Student: What is the target, and where does the binder sit?

Tutor: It is a DUF3846 domain-containing protein from Bacillota, possibly just one domain of it. An 89-residue minibinder lays its sheet across a target strand and the neighbouring helices and loops.

Student: Here is the target sequence: MKCLLIRPGQQPEEAVISDDLQSIQRFLGGPVEAIPFSLDWAAILSNANGPFHEEAEPNRVHKGEMIYGPFLVVGAARTRYKSLNAEQMERYKDMFRLDGDGE

And the starting binder: MDLEAALRSIDGATVDVQPDPDDGNTVYLVFVELPDGSVALMNILESPDGTRSRAKLYLLAVEDEETARAYARRFEERLGVDFDLRIAQ

The predicted pose of the binder on its target:
Amino acid sequence: MKCLLIRPGQQPEEAVISDDLQSIQRFLGGPVEAIPFSLDWAAILSNANGPFHEEAEPNRVHKGEMIYGPFLVVGAARTRYKSLNAEQMERYKDMFRLDGDGE
Amino acid sequence: MDLEAALRSIDGATVDVQPDPDDGNTVYLVFVELPDGSVALMNILESPDGTRSRAKLYLLAVEDEETARAYARRFEERLGVDFDLRIAQ
Repeated sequence: MKCLLIRPGQQPEEAVISDDLQSIQRFLGGPVEAIPFSLDWAAILSNANGPFHEEAEPNRVHKGEMIYGPFLVVGAARTRYKSLNAEQMERYKDMFRLDGDGE
Repeated sequence: MDLEAALRSIDGATVDVQPDPDDGNTVYLVFVELPDGSVALMNILESPDGTRSRAKLYLLAVEDEETARAYARRFEERLGVDFDLRIAQ
């Protein structure tokens, strides 16, 4: 599935990964936790252990909470993950873009 | 009480059970399609001794806060879990 990969300190980048839970777990380095976007049928997928690792690198703040380590933004239909469409891809790139000084 | 069995008993639930061999914890990721068209998403951590923590409940497409809190109370009673309720805007 086509998704957005967001690493600490890096600009969002497009990625293609398998949509199965094990592939996502392997990519994130642990069990998967999901944070939904209510109006867009998309979700943040992150390592559920991220906040509790001593080595966890802070990445982005979302809705007042810090997300640690790399995370994915994926399309989320009712019971499964799917590719982001082009509009979603651009929306989440803009949302998680790191701005330079004064931007 | 067996949390996996309780979760799978919920009509409209899809349950992902994620045991972590490194610490023995299990993370449950659950999607529930509710009869009114709203959706519940749950993240629950269960430790090896059966302690359930870091439980978050997101309610999507819910008409109002009162309805969301009513769903949350029902899930908490059914599952024996204290949720941190998140109402998505």

Tutor: All structures and binding effects here are computed, and would need confirming by experiment. Each design mutates the incumbent, the best binder so far.

Student: How does Q18E with Y58R compare with the starting binder?

Tutor: It is predicted to fall far short, with no reliable pose. Binder Q18 touches target L21 and P31 and hydrogen-bonds to Q25 and the V32 backbone, while binder Y58 covers target I35 and P36. Both mutations bring charge to partly nonpolar surfaces, so either could be responsible.

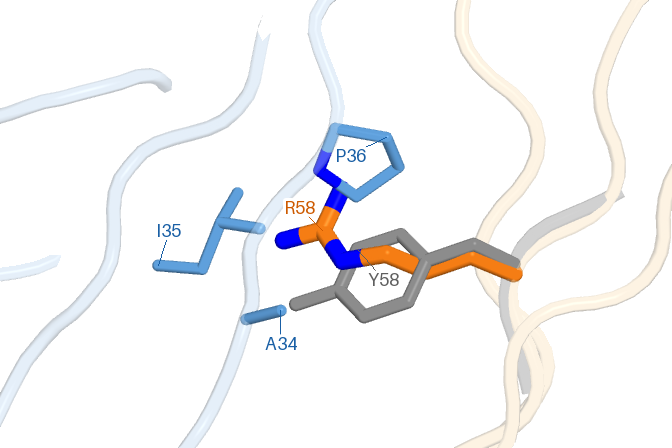
Y58R laid onto the earlier pose near target I35 and P36, with the old side chain gray, the new orange and the target blue. Here and below, any dashes link polar atoms that lie close in one sampled model; the text goes by what most predictions agree on, which may be fewer bonds.

Student: True or false: D20S with E33D strengthens binding.

Tutor: False; predicted binding is essentially unchanged, so the incumbent stays. Binder S20 still hydrogen-bonds to target N49, and binder D33 keeps the salt bridge to target R78. Shorter side chains seem able to do both jobs.

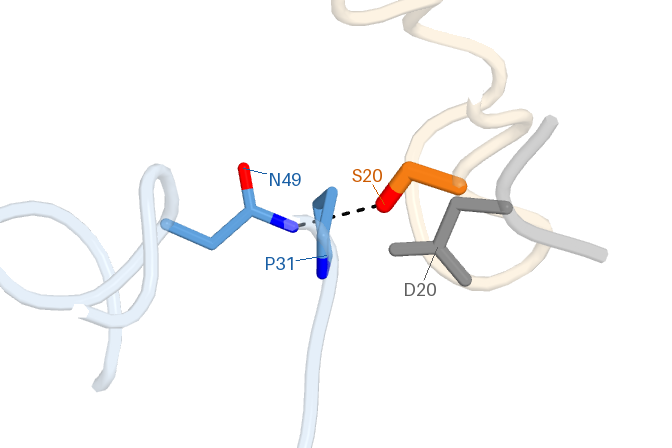
D20S beside target P31 and N49.

Student: Is Q18F with L29Y worse at binding than the incumbent?

Tutor: Yes, far worse in the prediction, and no dependable pose emerges. Phenylalanine cannot make binder Q18's hydrogen bonds, and tyrosine may be too bulky where binder L29 meets target A34.

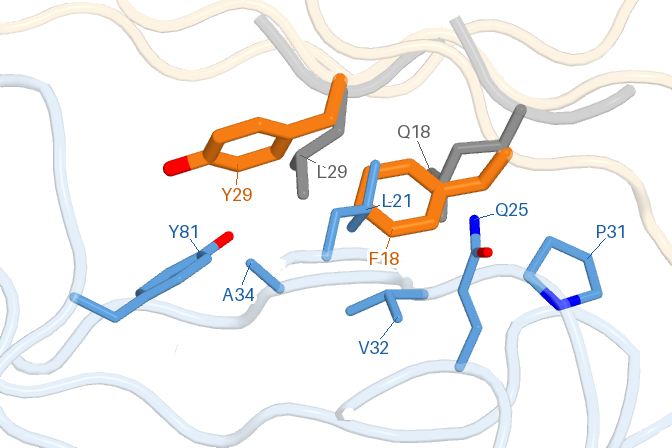
Q18F and L29Y laid onto the earlier pose near target Q25, V32 and A34.

Student: If the incumbent acquires D20G, L29K and L41Y, which way does binding move?

Tutor: Sharply downward, by prediction, with no settled pose. Glycine has no side chain to reach target N49. Binder L29 and L41 lie against target A34, with L41 also on P36, a nonpolar patch that may reject a charge or a large ring.

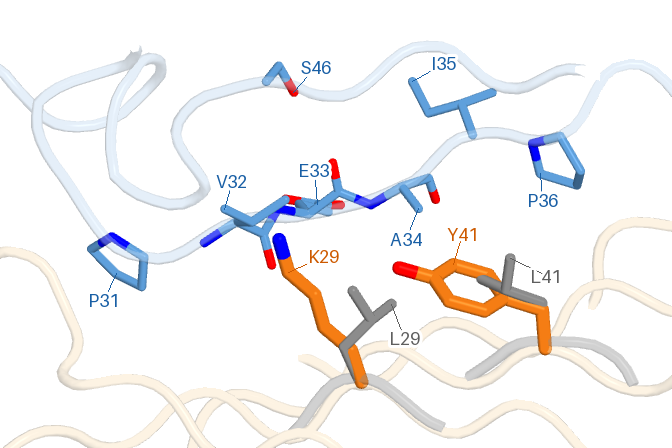
L29K and L41Y laid onto the earlier pose near target A34 and P36.

Student: Were the binder to carry Q18I and R54K, how would it fare?

Tutor: Worse than the incumbent, the predictions suggest. Binder I18 touches target L21 and Q25, but glutamine's hydrogen bonds are gone. Binder K54 leaves target F52 for a salt bridge to target E33 and a hydrogen bond to the A48 backbone, apparently too little compensation.

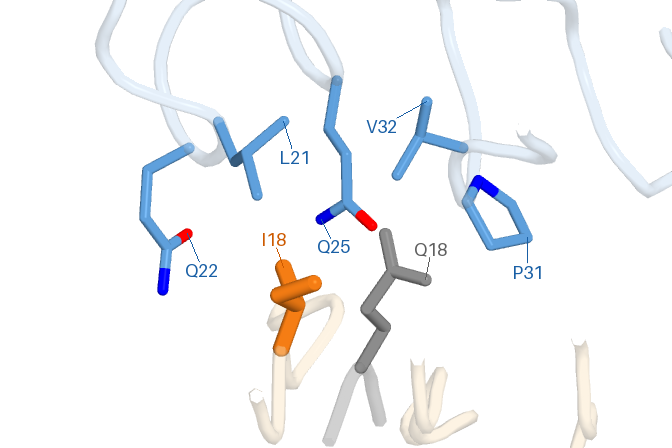
Q18I beside target L21, Q25 and V32.

Student: How does the design with Q18N, F31Q and V39L compare?

Tutor: Its predicted binding falls far short, without a credible pose. Asparagine keeps the amide but may not reach target Q25 and V32. Binder F31's ring against target Y81 also goes, and binder V39 grows beside target W41, so the blame cannot be assigned.

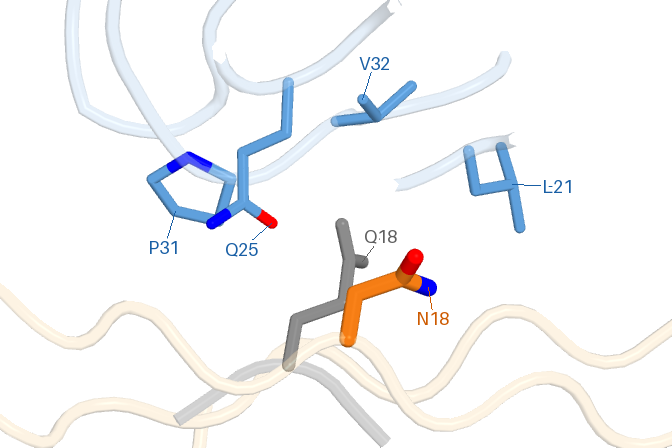
Q18N beside target Q25 and V32.

Student: True or false: D16Q with A61R strengthens binding.

Tutor: True, predicted binding improves, and this becomes the incumbent. Binder Q16 keeps target L21 and reaches far enough to hydrogen-bond to Y81. In a binder loop, R61 lies against target W41, which alanine does not reach. Arginine suits an aromatic face, though either mutation may help.

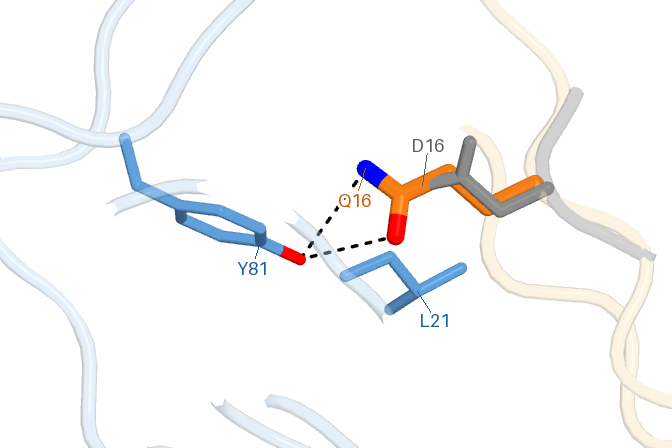
D16Q beside target L21 and Y81.

Student: Is Q16D with K56Y and R61E worse than the incumbent?

Tutor: Yes, it is predicted to be worse. Binder D16 loses target Y81, and binder Y56 only grazes target E33 and E65, where lysine forms salt bridges. Binder E61 still meets target W41, but its charge may suit this acidic neighbourhood poorly.

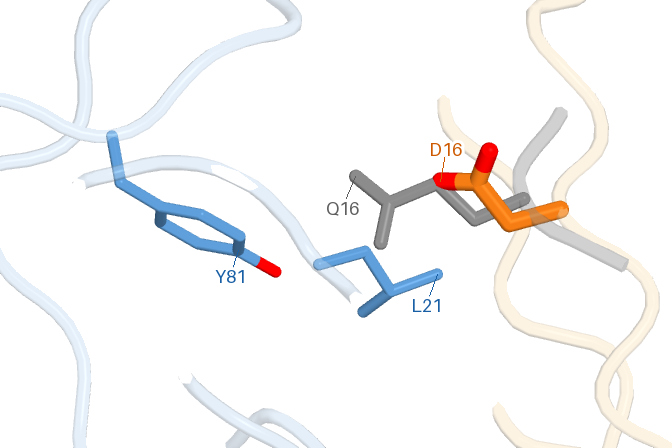
Q16D beside target L21 and Y81.

Student: Suppose the incumbent takes E33R, R54S and Y58R. Where does binding go?

Tutor: Far downward in the prediction, leaving no trustworthy pose. Binder R33 would face target R78 with a like charge. Serine at binder 54 is probably too short for target F52, and the ring over target I35 and P36 is removed.

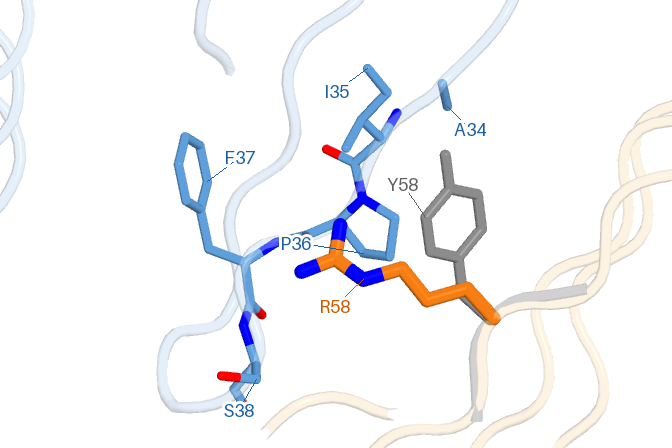
Y58R laid onto the earlier pose near target I35 and P36.

Student: How would a binder carrying P21E, L29I and A88E fare?

Tutor: It is expected to bind better, and all three mutations carry forward. Binder I29 spreads over target V32, E33 and A34, where leucine meets only A34. Binder E88 hydrogen-bonds to target S38, which alanine just brushes, and forms a salt bridge with K63. Binder position 21 makes no lasting contact either way.

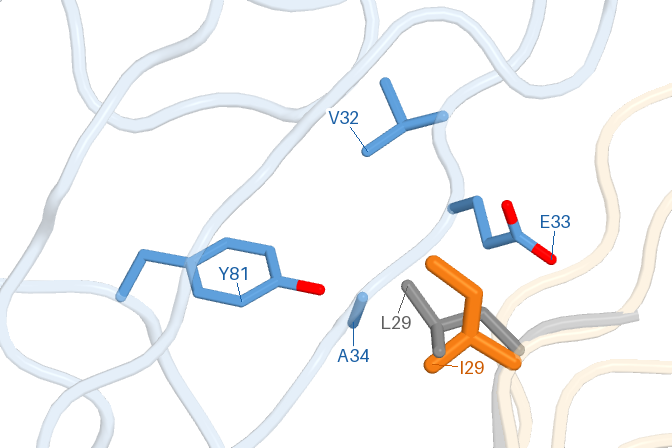
L29I beside target V32, E33 and A34.

Student: How does R61A with R86Q compare with the incumbent?

Tutor: Its predicted affinity falls short. Binder R61 here touches target W41 and hydrogen-bonds to the S38 backbone, while binder R86 pairs with target E65. Neither replacement holds a contact, suggesting that reach and positive charge matter here.

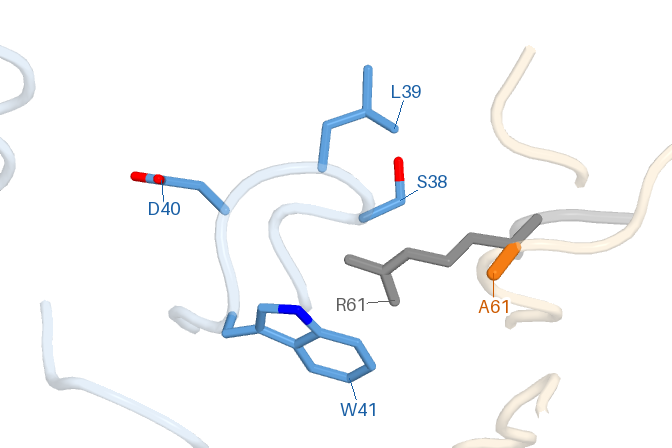
R61A beside target S38 and W41.

Student: True or false: F31H, E33D and Q89N together strengthen binding.

Tutor: True by prediction, making this the incumbent. Binder H31 keeps target R78 but gives up W41, which binder V39 and L60 now touch. Binder D33 retains the salt bridge to target R78, and position 89 stays clear of the target. The gain may come from repacking around target W41, but the contacts do not settle it.

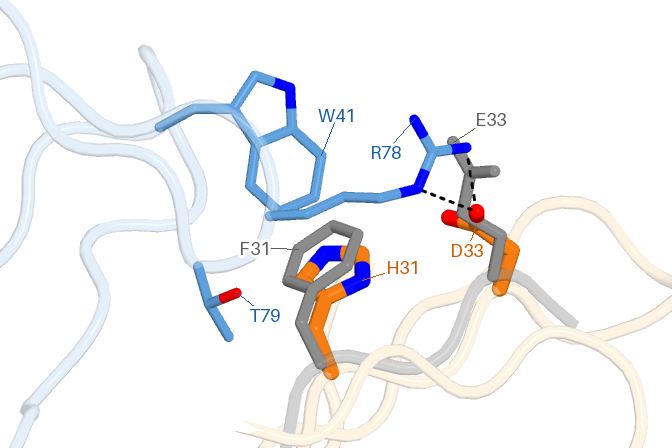
F31H and E33D beside target W41 and R78.

Student: Is H31F with Y58R worse at binding?

Tutor: Yes, the predicted loss is large. Binder R58 still touches target I35 and P36 and even gains a salt bridge to E65. Binder F31 regains target W41, while binder L60 loses it and binder R61 loses target S38. Since F31 is tolerated in earlier incumbents, R58 is the likelier cause: a salt bridge may not replace a ring on nonpolar surface.

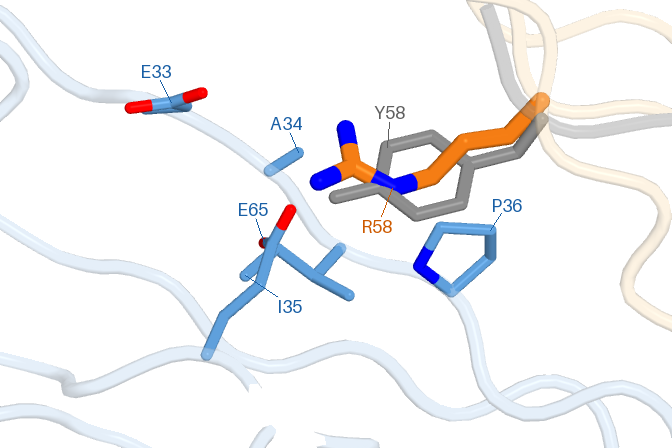
Y58R beside target I35, P36 and E65.

Student: If the incumbent acquires V27I and Y58H, which way does binding move?

Tutor: Downward, according to the prediction. Binder I27 keeps target P31 but loses A48. Binder H58 still meets target I35 and P36, though with a smaller, more polar ring, and nearby binder L60 loses target W41.

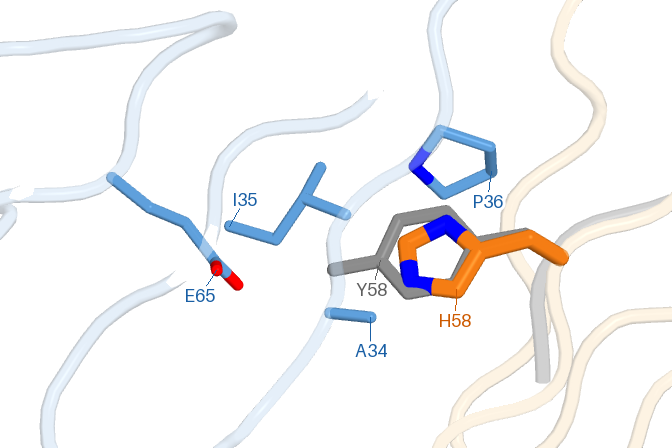
Y58H beside target I35 and P36.

Student: Were the binder to carry Q16L and R54I, how would it fare?

Tutor: Better, in the prediction, so it takes over as incumbent. Binder L16 gives up hydrogen bonds to target T79 and Y81 but rests against L21 and T79. Binder I54 trades a hydrogen bond to target N49 for contact with target E33 and A48, keeping F52. Burying nonpolar surface plausibly outweighs the lost bonds.

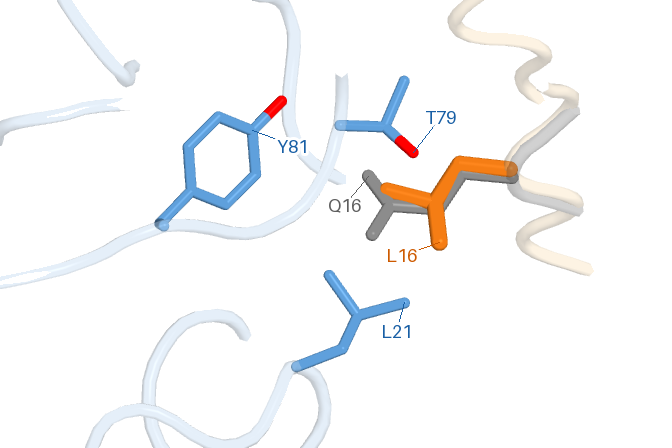
Q16L beside target L21, T79 and Y81.

Student: How does the design with L16T, H31R and K56R compare?

Tutor: It is predicted to fall far short, with no convincing pose. Threonine offers target L21 less nonpolar surface, and binder R31 may repel target R78. Binder R56 keeps the charge facing target E33 and E65 but changes the shape, and its own effect is unknown.

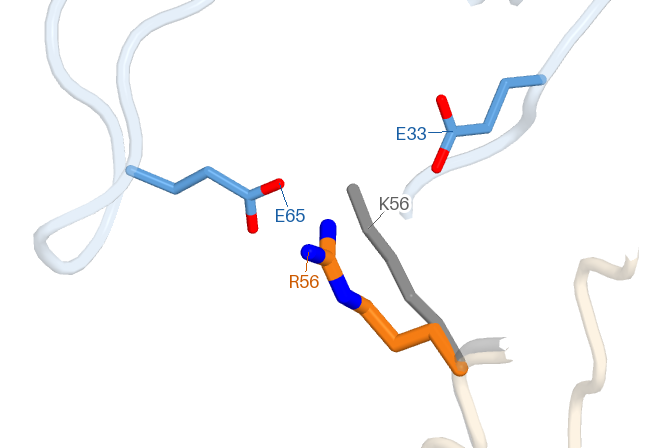
K56R laid onto the earlier pose near target E33 and E65.

Student: True or false: I29P with Y58M strengthens binding.

Tutor: False; predicted binding is much weaker, and the pose is uncertain. Proline lacks a backbone NH and may distort the binder strand facing target V32 to A34. Methionine removes the flat ring over target I35 and P36.

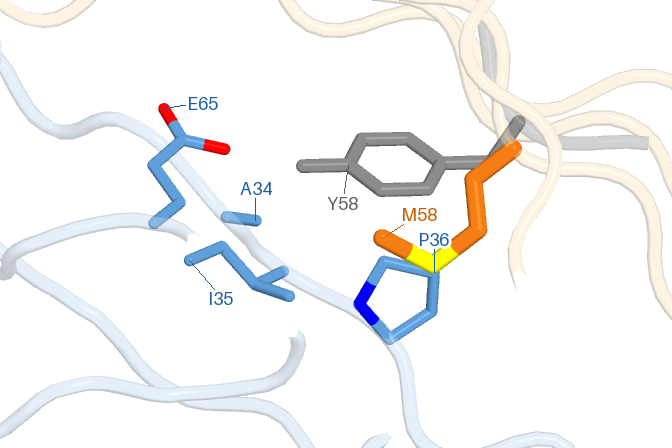
Y58M laid onto the earlier pose near target I35 and P36.

Student: Is I29L with V39D worse than the incumbent?

Tutor: Yes, far worse by prediction. Binder L29 retreats to target A34 alone, and binder D39 loses target W41, as does binder L60. Earlier incumbents tolerate leucine, so I suspect the charge beside the tryptophan more.

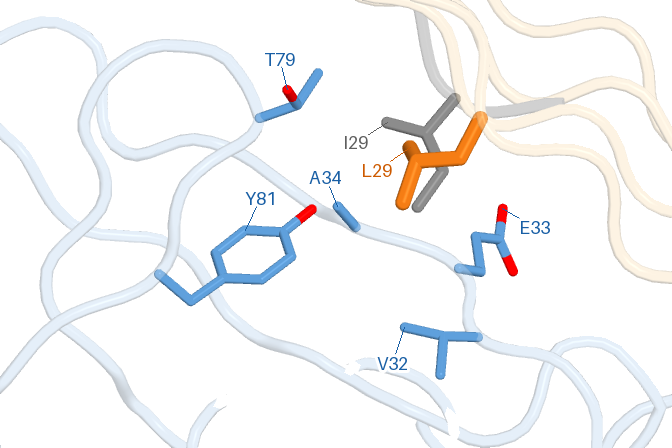
I29L beside target V32, E33 and A34.

Student: With D33T and R61T, where does binding go?

Tutor: Steeply downward, as computed. Binder T33 cannot form the salt bridge and scarcely reaches target R78. Binder T61 loses target W41 and arginine's hydrogen bonds to the S38 and L39 backbone.

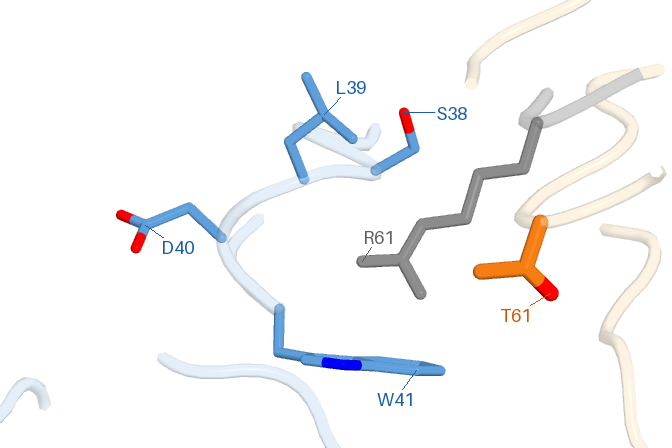
R61T beside target S38, L39 and W41.

Student: Which design is best overall?

Tutor: The one that adds Q16L and R54I, predicted to bind far better than the start, with a well-defined modelled interface. Altogether it carries D16L, P21E, L29I, F31H, E33D, R54I, A61R, A88E and Q89N.

Its sequence is: MDLEAALRSIDGATVLVQPDEDDGNTVYIVHVDLPDGSVALMNILESPDGTRSIAKLYLLRVEDEETARAYARRFEERLGVDFDLRIEN

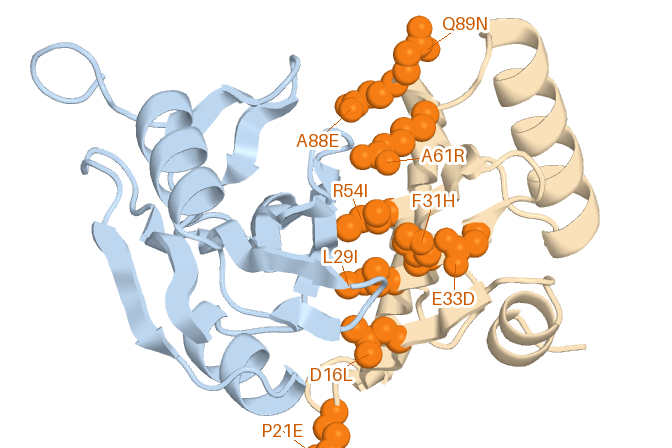
The final complex, target pale blue and binder pale orange, with side chains that differ from the start as orange spheres.

Student: What does this target want from a binder?

Tutor: The predictions favor nonpolar cover along its strand and nearby surfaces: binder I29 on target V32 to A34, L41 and the Y58 ring on P36, L16 on L21, I54 on F52, and V39 and L60 on W41. Around these they favor matched polar partners: binder Q18 for target Q25 and the V32 backbone, an acid at binder 33 for R78, K56 and R86 for E65, E88 for K63, and R61 for W41 and the S38 and L39 backbone.

They disfavor replacing binder Q18 or Y58, shortening R61, putting charge on the nonpolar patches or positive charge opposite target R78, and adding proline to a binder strand. Because the mutations come in groups, each single preference remains an inference.